Tuning an antibody Fv against a DUF2693 protein

This site asks a binder to handle two kinds of chemistry at once. Aromatic rings, which tend to avoid water, sit on strands beside arginines and a lysine, which are costly to pull out of it, and an acidic loop lies close by. The target was a DUF2693 domain-containing protein from Cytophagales, and the binder was an antibody Fv. Every structure and outcome described here came from computation, with no experimental measurement behind it.

Target sequence: MKRQLFHLAHSLRATGLSMADALKRAWQTIKLKAQMLVTPTRFTYVKEDGSERTAIGYYGAAPVVEGGKAENLASLAIRYFDTEVNGWRSFRADRLVIG

Starting Fv: VH: QVQLVQSGAEVKKPGASVKVSCKASGYTFTDYYMNWVRQAPRQGLEWMGMINPEDGTTRYAQKFKDRVTMTRDTSTSTVYMELSSLRSEDTAVYYCARSLFEHVPHSIAYWGQGTLVTVSS VL: DIVMTQTPLSLSVTPGQPASISCRSSESKKDDDEDFSVYWYLHKPGQPPQLLIYLNDMLFSGVPDRFSGSGSGTDFTLKISRVEAEDVGVYYCMQADRLPFTFGGGTKVEIK

Predicted structure:
């Protein structure tokens, strides 16, 4: 949790955010990811074309990882299963609508 | 442990039908899609379709939709694939294969041992 | 249907050397937030296919970390950092973002 928070915050800093804003956004992103692992979750983000999308996202039960690749803690691209379009999508942590 | 155990090899004449079974264990049968994939001799892998065991709904590759029927029996945790009007080019190893994520159809992860179906005149 | 084109068709590799397999899709995402991704399988003689990598770059349970995946858009790559004898077989990429699911034509990996 704490290590993931700072890795993501540093990636968000690189997009031009202050450290305070980067930490706040990183925290909200981590909370959203954790919630989507256990239940369909409503959230909003801005797409590359500038439009907003409000989605209900889910990740499902992840397979057990043994000897596998650790999650990239600094990645700004967040994958989710979109229950409304019934397909995989991604959003960027720097484009997540907070609050 | 996820296990998918398929029925034994079959030899068929052209024009006949074959029904392959796939018995699942080690997980909640109705929570995951089941796929069928085949491989003809010296060929690649070919997806045939999938079934949602919860409600029995199916999606078939267009190539097979007129000849394939997929069903399930939740009381025995078993999926079936029936292919009719067999031709020699249907000679292949047929695999059942479970999706990776709960309630998400867009993946293939765990495979059965395969069932050889030989169609010969 | 999405065509997945694999290169090379075969590799002959000295044990301990790296290998790289390429997979190209005939289509990519239609929306800017669609996550078009591939799965990688190893099909060893006499065994069913086994999943190695899911969603482009996620290592499946029990798969050694000498395997890695990457890619975006239409171009995807599986890498083996050090090929071992147990890695012999035919490798397939697959897309499962659109029906029907489609596999690449396969890449045979052999030890020389």
């Amino acid at each position: 949790m704490k290590r993931q928070l700072f890795h993501l915050a540093h990636s968000l800093r690189a997009t031009g955010l202050s450290m305070a804003d980067a930490l706040k956004r990183a925290w909200q992103t981590i909370k959203l990811k954790a919630q989507m692992l256990v239940t369909p979750t409503r959230f909003t983000y801005v797409k590359e074309d500038g439009s907003e999308r409000t989605a209900i996202g889910y990740y499902g039960a992840a397979p057990v990882v043994e000897g596998g690749k650790a999650e990239n803690l600094a990645s700004l691209a967040i994958r989710y299963f979109d229950t409304e379009v019934n397909g995989w999508r991604s959003f960027r942590a720097d484009r997540l609508v907070i609050g | 442990q996820v296990q998918l155990v398929q029925s034994g090899a079959e030899v068929k004449k052209p024009g006949a039908s074959v029904k392959v079974s796939c018995k699942a264990s080690g997980y909640t049968f109705t929570d995951y899609y089941m796929n069928w994939v085949r491989q003809a001799p010296r060929q690649g892998l070919e997806w045939m379709g999938m079934i949602n065991p919860e409600d029995g709904t199916t999606r078939y590759a267009q190539k097979f939709k007129d000849r394939v029927t997929m069903t399930r029996d939740t009381s025995t945790s078993t999926v079936y694939m029936e292919l009719s009007s067999l031709r020699s080019e249907d000679t292949a190893v047929y695999y059942c294969a479970r999706s990776l994520f709960e309630h998400v159809p867009h993946s293939i992860a765990y495979w059965g041992q395969g069932t050889l179906v030989t169609v010969s005149s | 249907d999405i065509v997945m084109t694999q290169t090379p068709l075969s590799l002959s590799v000295t044990p301990g050397q790296p290998a790289s397999i390429s997979c190209r899709s005939s289509e990519s995402k239609k929306d800017d937030d669609e996550d078009f991704s591939v799965y990688w399988y190893l099909h060893k003689p006499g065994q069913p296919p086994q999943l190695l990598i899911y969603l482009n770059d996620m290592l499946f349970s029990g798969v050694p970390d000498r395997f890695s995946g990457s890619g975006s858009g239409t171009d995807f790559t599986l890498k083996i950092s050090r090929v071992e004898a147990e890695d012999v077989g035919v490798y397939y990429c697959m897309q499962a973002d659109r029906l029907p699911f489609t596999f690449g034509g396969g890449t045979k990996v052999e030890i020389k």

Binder residues are marked HC (heavy chain) or LC (light chain), and unmarked residues belong to the target. Numbering runs sequentially along each chain, without an antibody scheme. Each round began from the best design so far.

Round 1 changed V to F at HC position 104, in CDR-H3, where the valine rested against Y58 and F81. Computed binding went down, and the starting design stayed. The variant could not be placed reliably on the target, so the idea that a ring was too bulky for a good fit is only a guess.

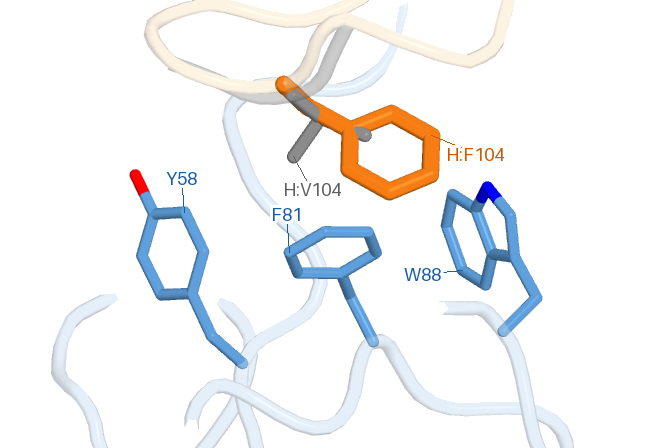
V to F at HC position 104, overlaid on the earlier pose, with the old side chain gray, the new one orange and target Y58, F81 and W88 blue. Here and below, any dashes link polar atoms that lie close in one sampled model; a bond that most other predictions lack is treated as absent in the text.

Round 2 tried D to V at LC position 35, in CDR-L1. The aspartate lay against R79, W88 and R89, and its backbone hydrogen-bonded to that of W88. The predicted effect was positive, and the mutation was carried forward. Valine kept those contacts and added S90, while LC D33 gained a salt bridge to R53. The aspartate had formed no salt bridge despite its arginine neighbours, so a compact, strand-favoring hydrophobic residue probably suited the spot better.

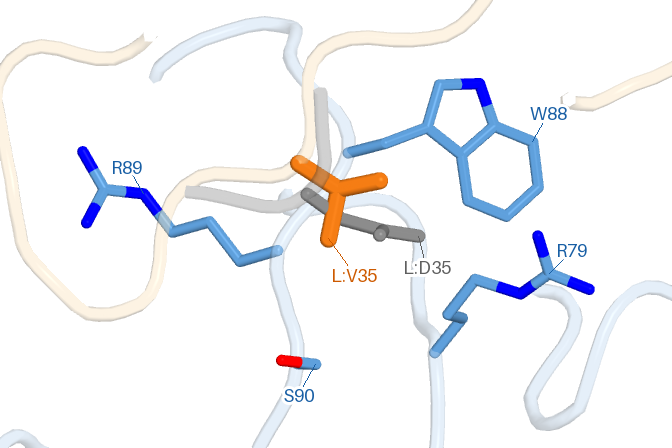
D to V at LC position 35, with target R79, W88, R89 and S90.

In round 3 the mutation was E to G at LC position 34, which only grazed W88 and R89. Computed binding held level, and the glutamate stayed. Glycine was equally peripheral. LC D33 lost salt bridges to K47 and R53 while LC D31 settled against R89, perhaps in compensation.

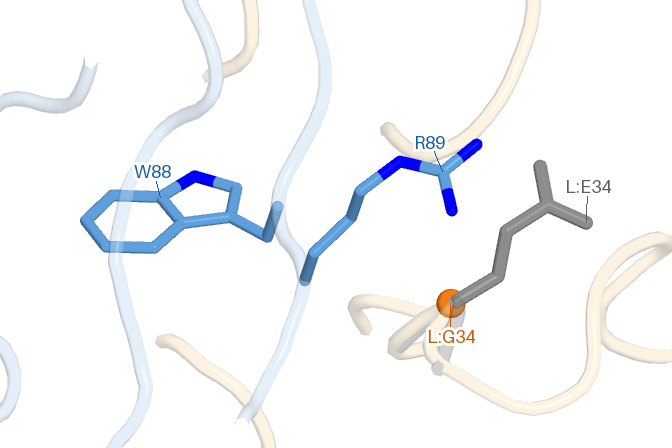
E to G at LC position 34, beside target W88 and R89.

Round 4 changed D to S at LC position 33. This aspartate hydrogen-bonded to Y45, formed salt bridges with K47, R53 and R89, and paired backbone to backbone with S90. The predicted effect was negative. Serine retained the backbone bond and touched Y45 and K47, but the Y45 hydrogen bond and the salt bridges went, as did the bridge from LC D31 to R89. A neutral hydroxyl was apparently a poor substitute for a carboxylate among these positive charges.

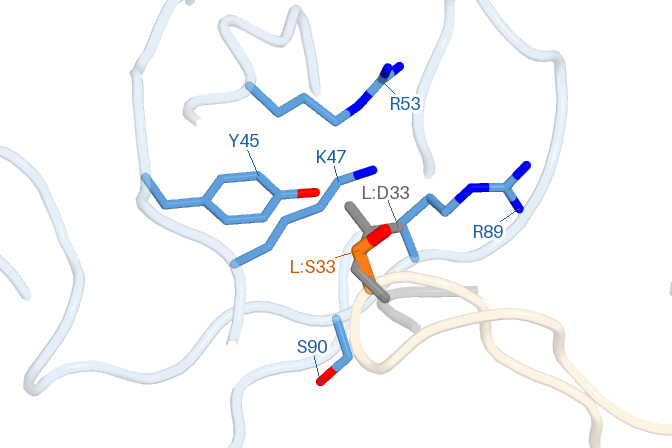
D to S at LC position 33, among target Y45, K47, R53, R89 and S90.

Round 5 combined E to D at HC position 102, whose backbone hydrogen-bonded to Y59, with D to M at LC position 33, the aspartate in the basic cluster. Computed binding went down sharply. HC D102 bonded to Y58, while LC M33 kept only its packing against Y45 and the S90 backbone bond. HC P105 also came away from F81. Losing the charge at LC position 33 likely contributed, but the two mutations cannot be separated.

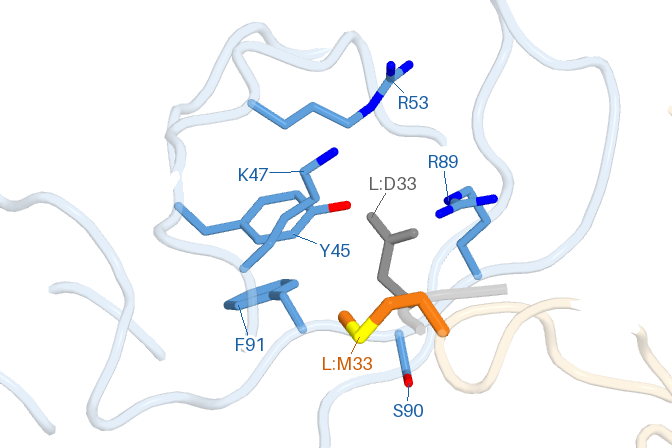
D to M at LC position 33, with target Y45, K47, R53, R89 and S90.

Round 6 paired F to R at HC position 101 with V to F at HC position 104. The original phenylalanine touched Y59, P63 and W88, and the valine touched Y59 and F81. Together they had a negative predicted effect. HC R101 traded the ring's packing for a hydrogen bond to the L37 backbone, and HC F104 lay against Y58 and F81. Lost aromatic packing is a plausible cause, although HC F104 had already been unfavorable alone.

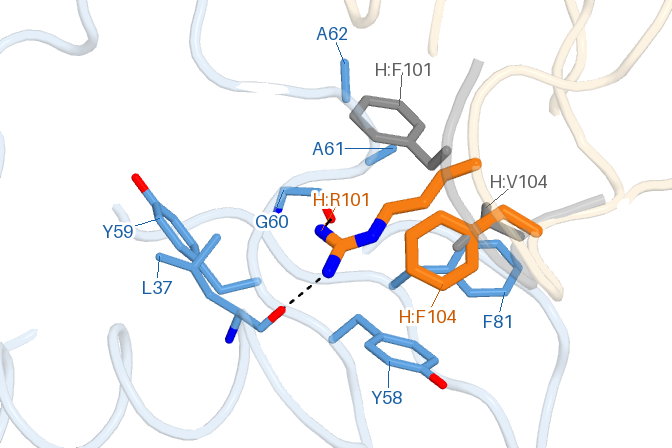
F to R at HC position 101 and V to F at HC position 104, with target L37, Y58, Y59 and F81.

Round 7 made V to W at LC position 35, which touched R79 and W88 through S90, and S to K at LC position 61, a CDR-L2 residue bonded to the E66 backbone. Computed binding fell. Tryptophan kept the W88 backbone bond but lost S90, lysine leaned on V65, and LC D33 lost its bridge to R53. The large ring may have disturbed CDR-L1, though neither mutation was tested alone.

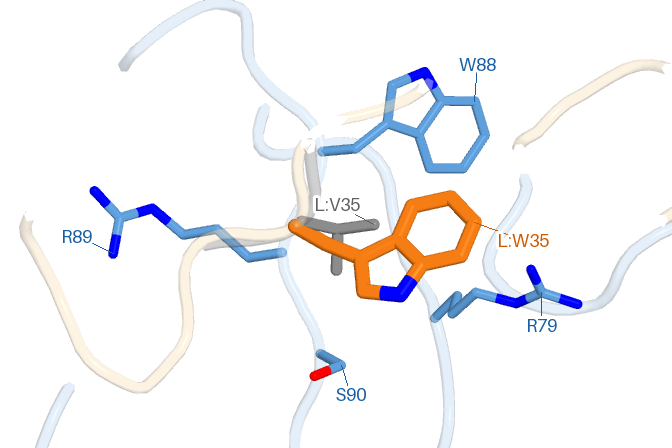
V to W at LC position 35, with target R79, W88, R89 and S90.

Round 8 tried S to V at LC position 61, again replacing the hydroxyl that bonded to E66. The predicted effect was neutral, and the round 2 variant remained the best design so far. Valine rested on V65, which suggests an even trade of a hydrogen bond for a small hydrophobic contact.

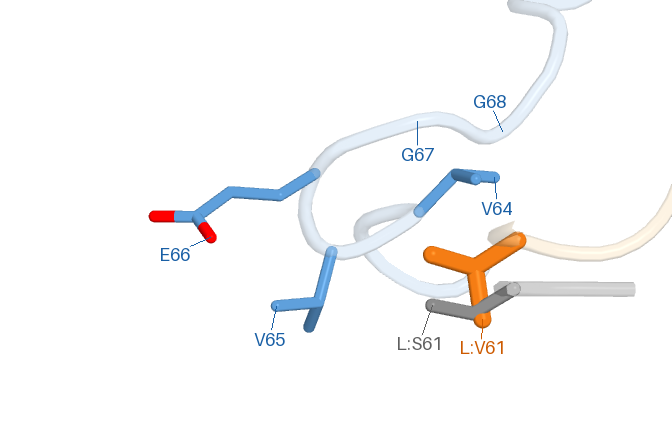
S to V at LC position 61, along target V64 to G68.

Round 9 brought D to G at LC position 31 and D to A at LC position 33. Both aspartates formed salt bridges with R89, and the second also engaged Y45, K47 and R53. The predicted effect was strongly negative. No dependable model of the complex emerged. Removing two acids from a basic patch is the likely reason, and glycine may also have loosened the loop.

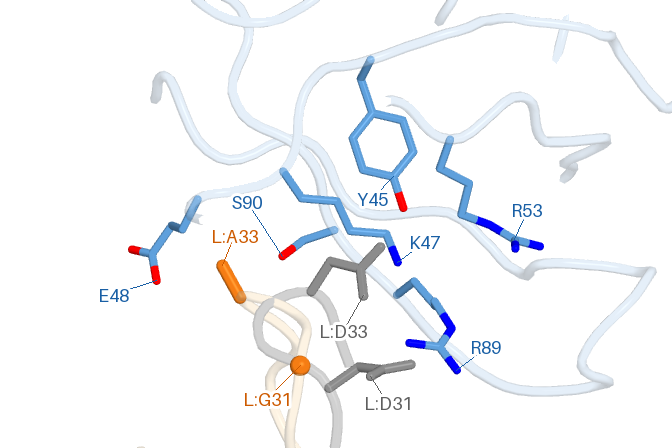
D to G at LC position 31 and D to A at LC position 33, with target Y45, K47, R53 and R89.

Round 10 changed D to Q at LC position 33, the partner of Y45 and the basic cluster. Computed binding went down. Glutamine still lay against Y45, K47 and R89 and kept the S90 backbone bond, but made neither the salt bridges nor the Y45 hydrogen bond. Taken with serine, this suggests that polarity and packing could not replace the charge.

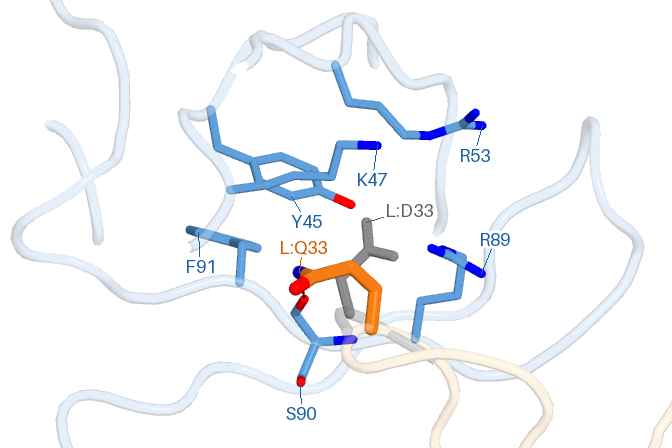
D to Q at LC position 33, among target Y45, K47, R53, R89 and S90.

In round 11, D to Q at LC position 57 replaced a CDR-L2 aspartate that formed a salt bridge with R79. Computed binding hardly moved, and the mutation was set aside. Glutamine found no lasting contact, and LC L55 swapped its backbone hydrogen bond to R79 for packing. This salt bridge seems to have been worth little, as is common when water competes for both charges.

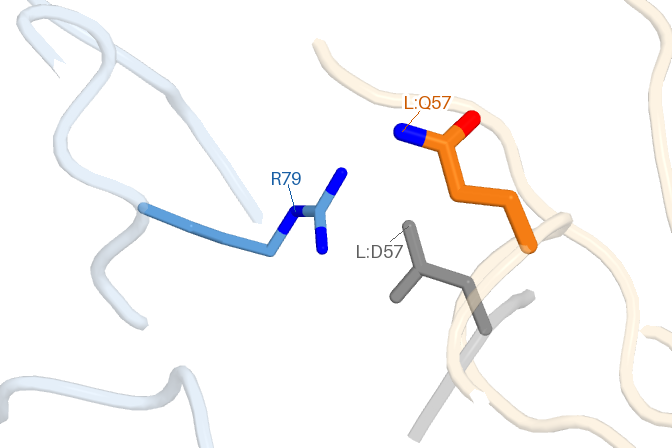
D to Q at LC position 57, with target R79.

Round 12 tried Y to A at HC position 110, a CDR-H3 residue with no consistent target contact. The predicted effect was negligible, so tyrosine stayed. Alanine did not engage the target either. Elsewhere, HC V104 picked up W88 and HC H106 lost its bond to the N86 backbone, shifts that may have cancelled out.

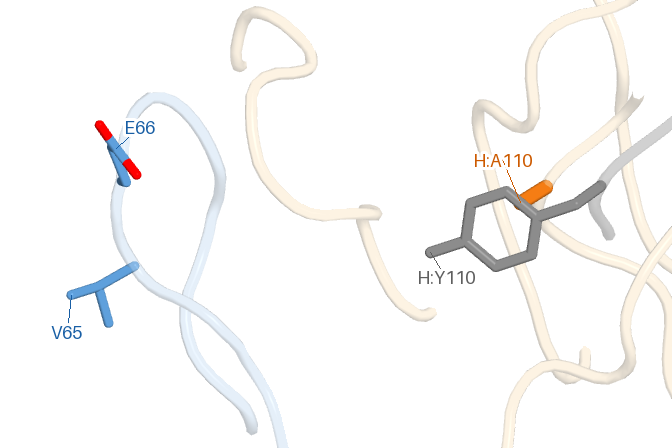
Y to A at HC position 110, with target V65 and E66.

Round 13 changed D to A at LC position 97, in CDR-L3, where the aspartate just brushed W88. Computed binding went up, making this the best design so far. Alanine had no stable contact of its own. LC D31 gained a salt bridge to R53, while LC D33 lost its bridge to K47. Removing an unpaired charge near the tryptophan may have helped, but the contacts do not clearly explain the gain.

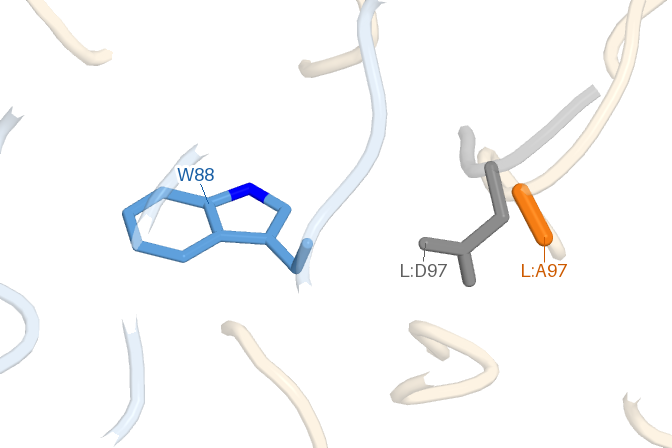
D to A at LC position 97, with target W88.

Round 14 tried S to E at LC position 61, where serine now touched V65 as well as bonding to the E66 backbone. Computed binding was essentially unchanged, and serine was retained. Glutamate held neither contact, which implies that they contributed little.

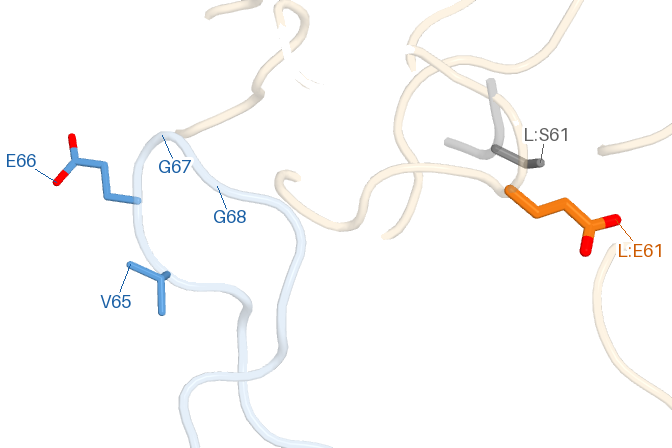
S to E at LC position 61, along target V65 to G68.

Round 15 made S to R at LC position 61, replacing the same partner of V65 and E66. Again the predicted effect was neutral, and serine stayed. Arginine lay against V65. With valine, glutamate and arginine all tolerated, this position appeared indifferent to charge.

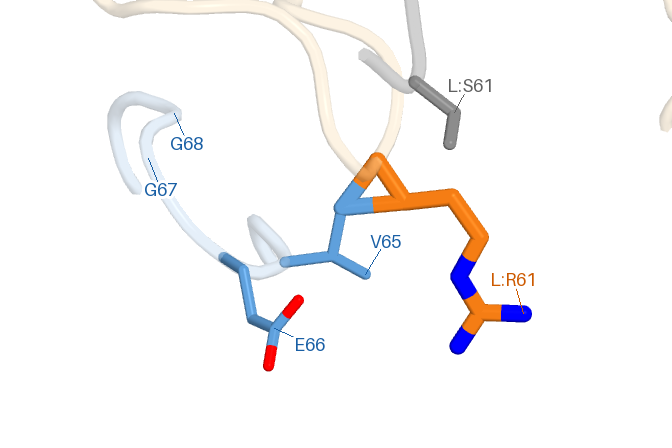
S to R at LC position 61, along target V65 to G68.

Round 16 combined S to A at LC position 37, which skimmed W88, with L to Q at LC position 59, which rested on K69. Computed binding rose, and both mutations joined the best design so far. Alanine sat against W88, whereas glutamine scarcely reached K69. A methyl group probably suited the tryptophan better than a hydroxyl did, but this round alone could not assign the credit.

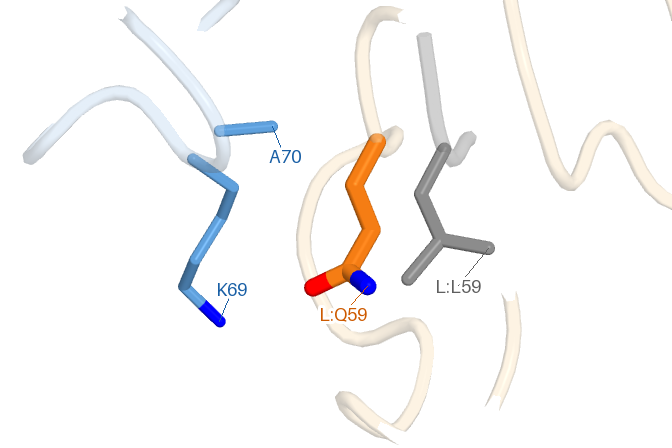
L to Q at LC position 59, with target K69 and A70.

Round 17 paired H to Y at HC position 103, which lay against Y58, with Q to L at LC position 59, which lightly touched K69. Computed binding stayed about the same, and neither was kept. Tyrosine touched V38 as well as Y58, and leucine met G68 and K69. Restoring leucine at no evident cost hints that alanine drove the previous gain, although the tyrosine clouds that comparison.

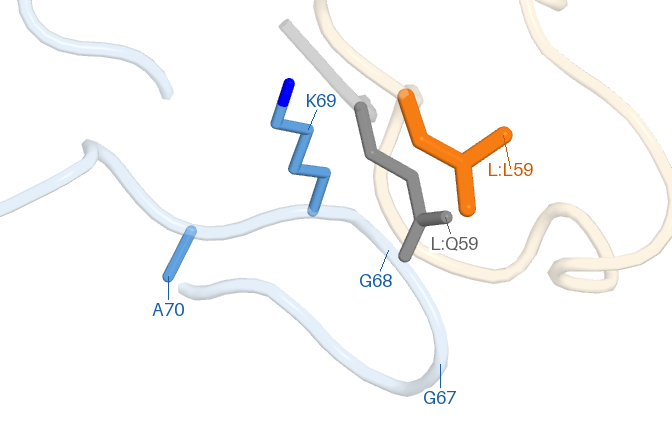
Q to L at LC position 59, along target G67 to A70.

The best design overall came from round 16. It carried D to V at position 35, S to A at position 37, L to Q at position 59 and D to A at position 97, all in the LC. Its computed binding was far above that of the start, and its interface was predicted with confidence.

Final Fv: VH: QVQLVQSGAEVKKPGASVKVSCKASGYTFTDYYMNWVRQAPRQGLEWMGMINPEDGTTRYAQKFKDRVTMTRDTSTSTVYMELSSLRSEDTAVYYCARSLFEHVPHSIAYWGQGTLVTVSS VL: DIVMTQTPLSLSVTPGQPASISCRSSESKKDDDEVFAVYWYLHKPGQPPQLLIYLNDMQFSGVPDRFSGSGSGTDFTLKISRVEAEDVGVYYCMQAARLPFTFGGGTKVEIK

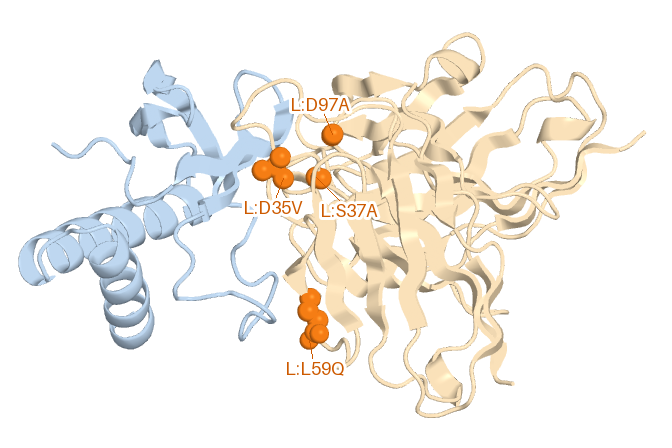
The final complex, with the target pale blue, the binder pale orange and side chains that differ from the start as orange spheres.

For this target, the predictions favor acids where they can pair with the basic cluster of K47, R53 and R89. LC D33 was the clearest case, since every variant that replaced it lowered computed binding, and LC D31 shared its salt-bridge partners. The same loop made backbone hydrogen bonds to S90 and W88 through LC positions 33 and 35.

Around W88, the predictions favor compact nonpolar side chains: valine at LC position 35, alanine in place of the acid at LC position 97 and, less certainly, alanine at LC position 37. CDR-H3 covered the aromatic surface of Y58, F81 and W88, with phenylalanine at HC position 101 and valine at HC position 104 worth keeping alongside HC P105 and HC H106. LC positions 34, 57 and 61 and HC position 110 tolerated the single mutations tried. The predictions argue against a neutral residue at LC position 33, unpaired acids at LC positions 35 and 97, and a large ring at HC position 104 or, probably, LC position 35.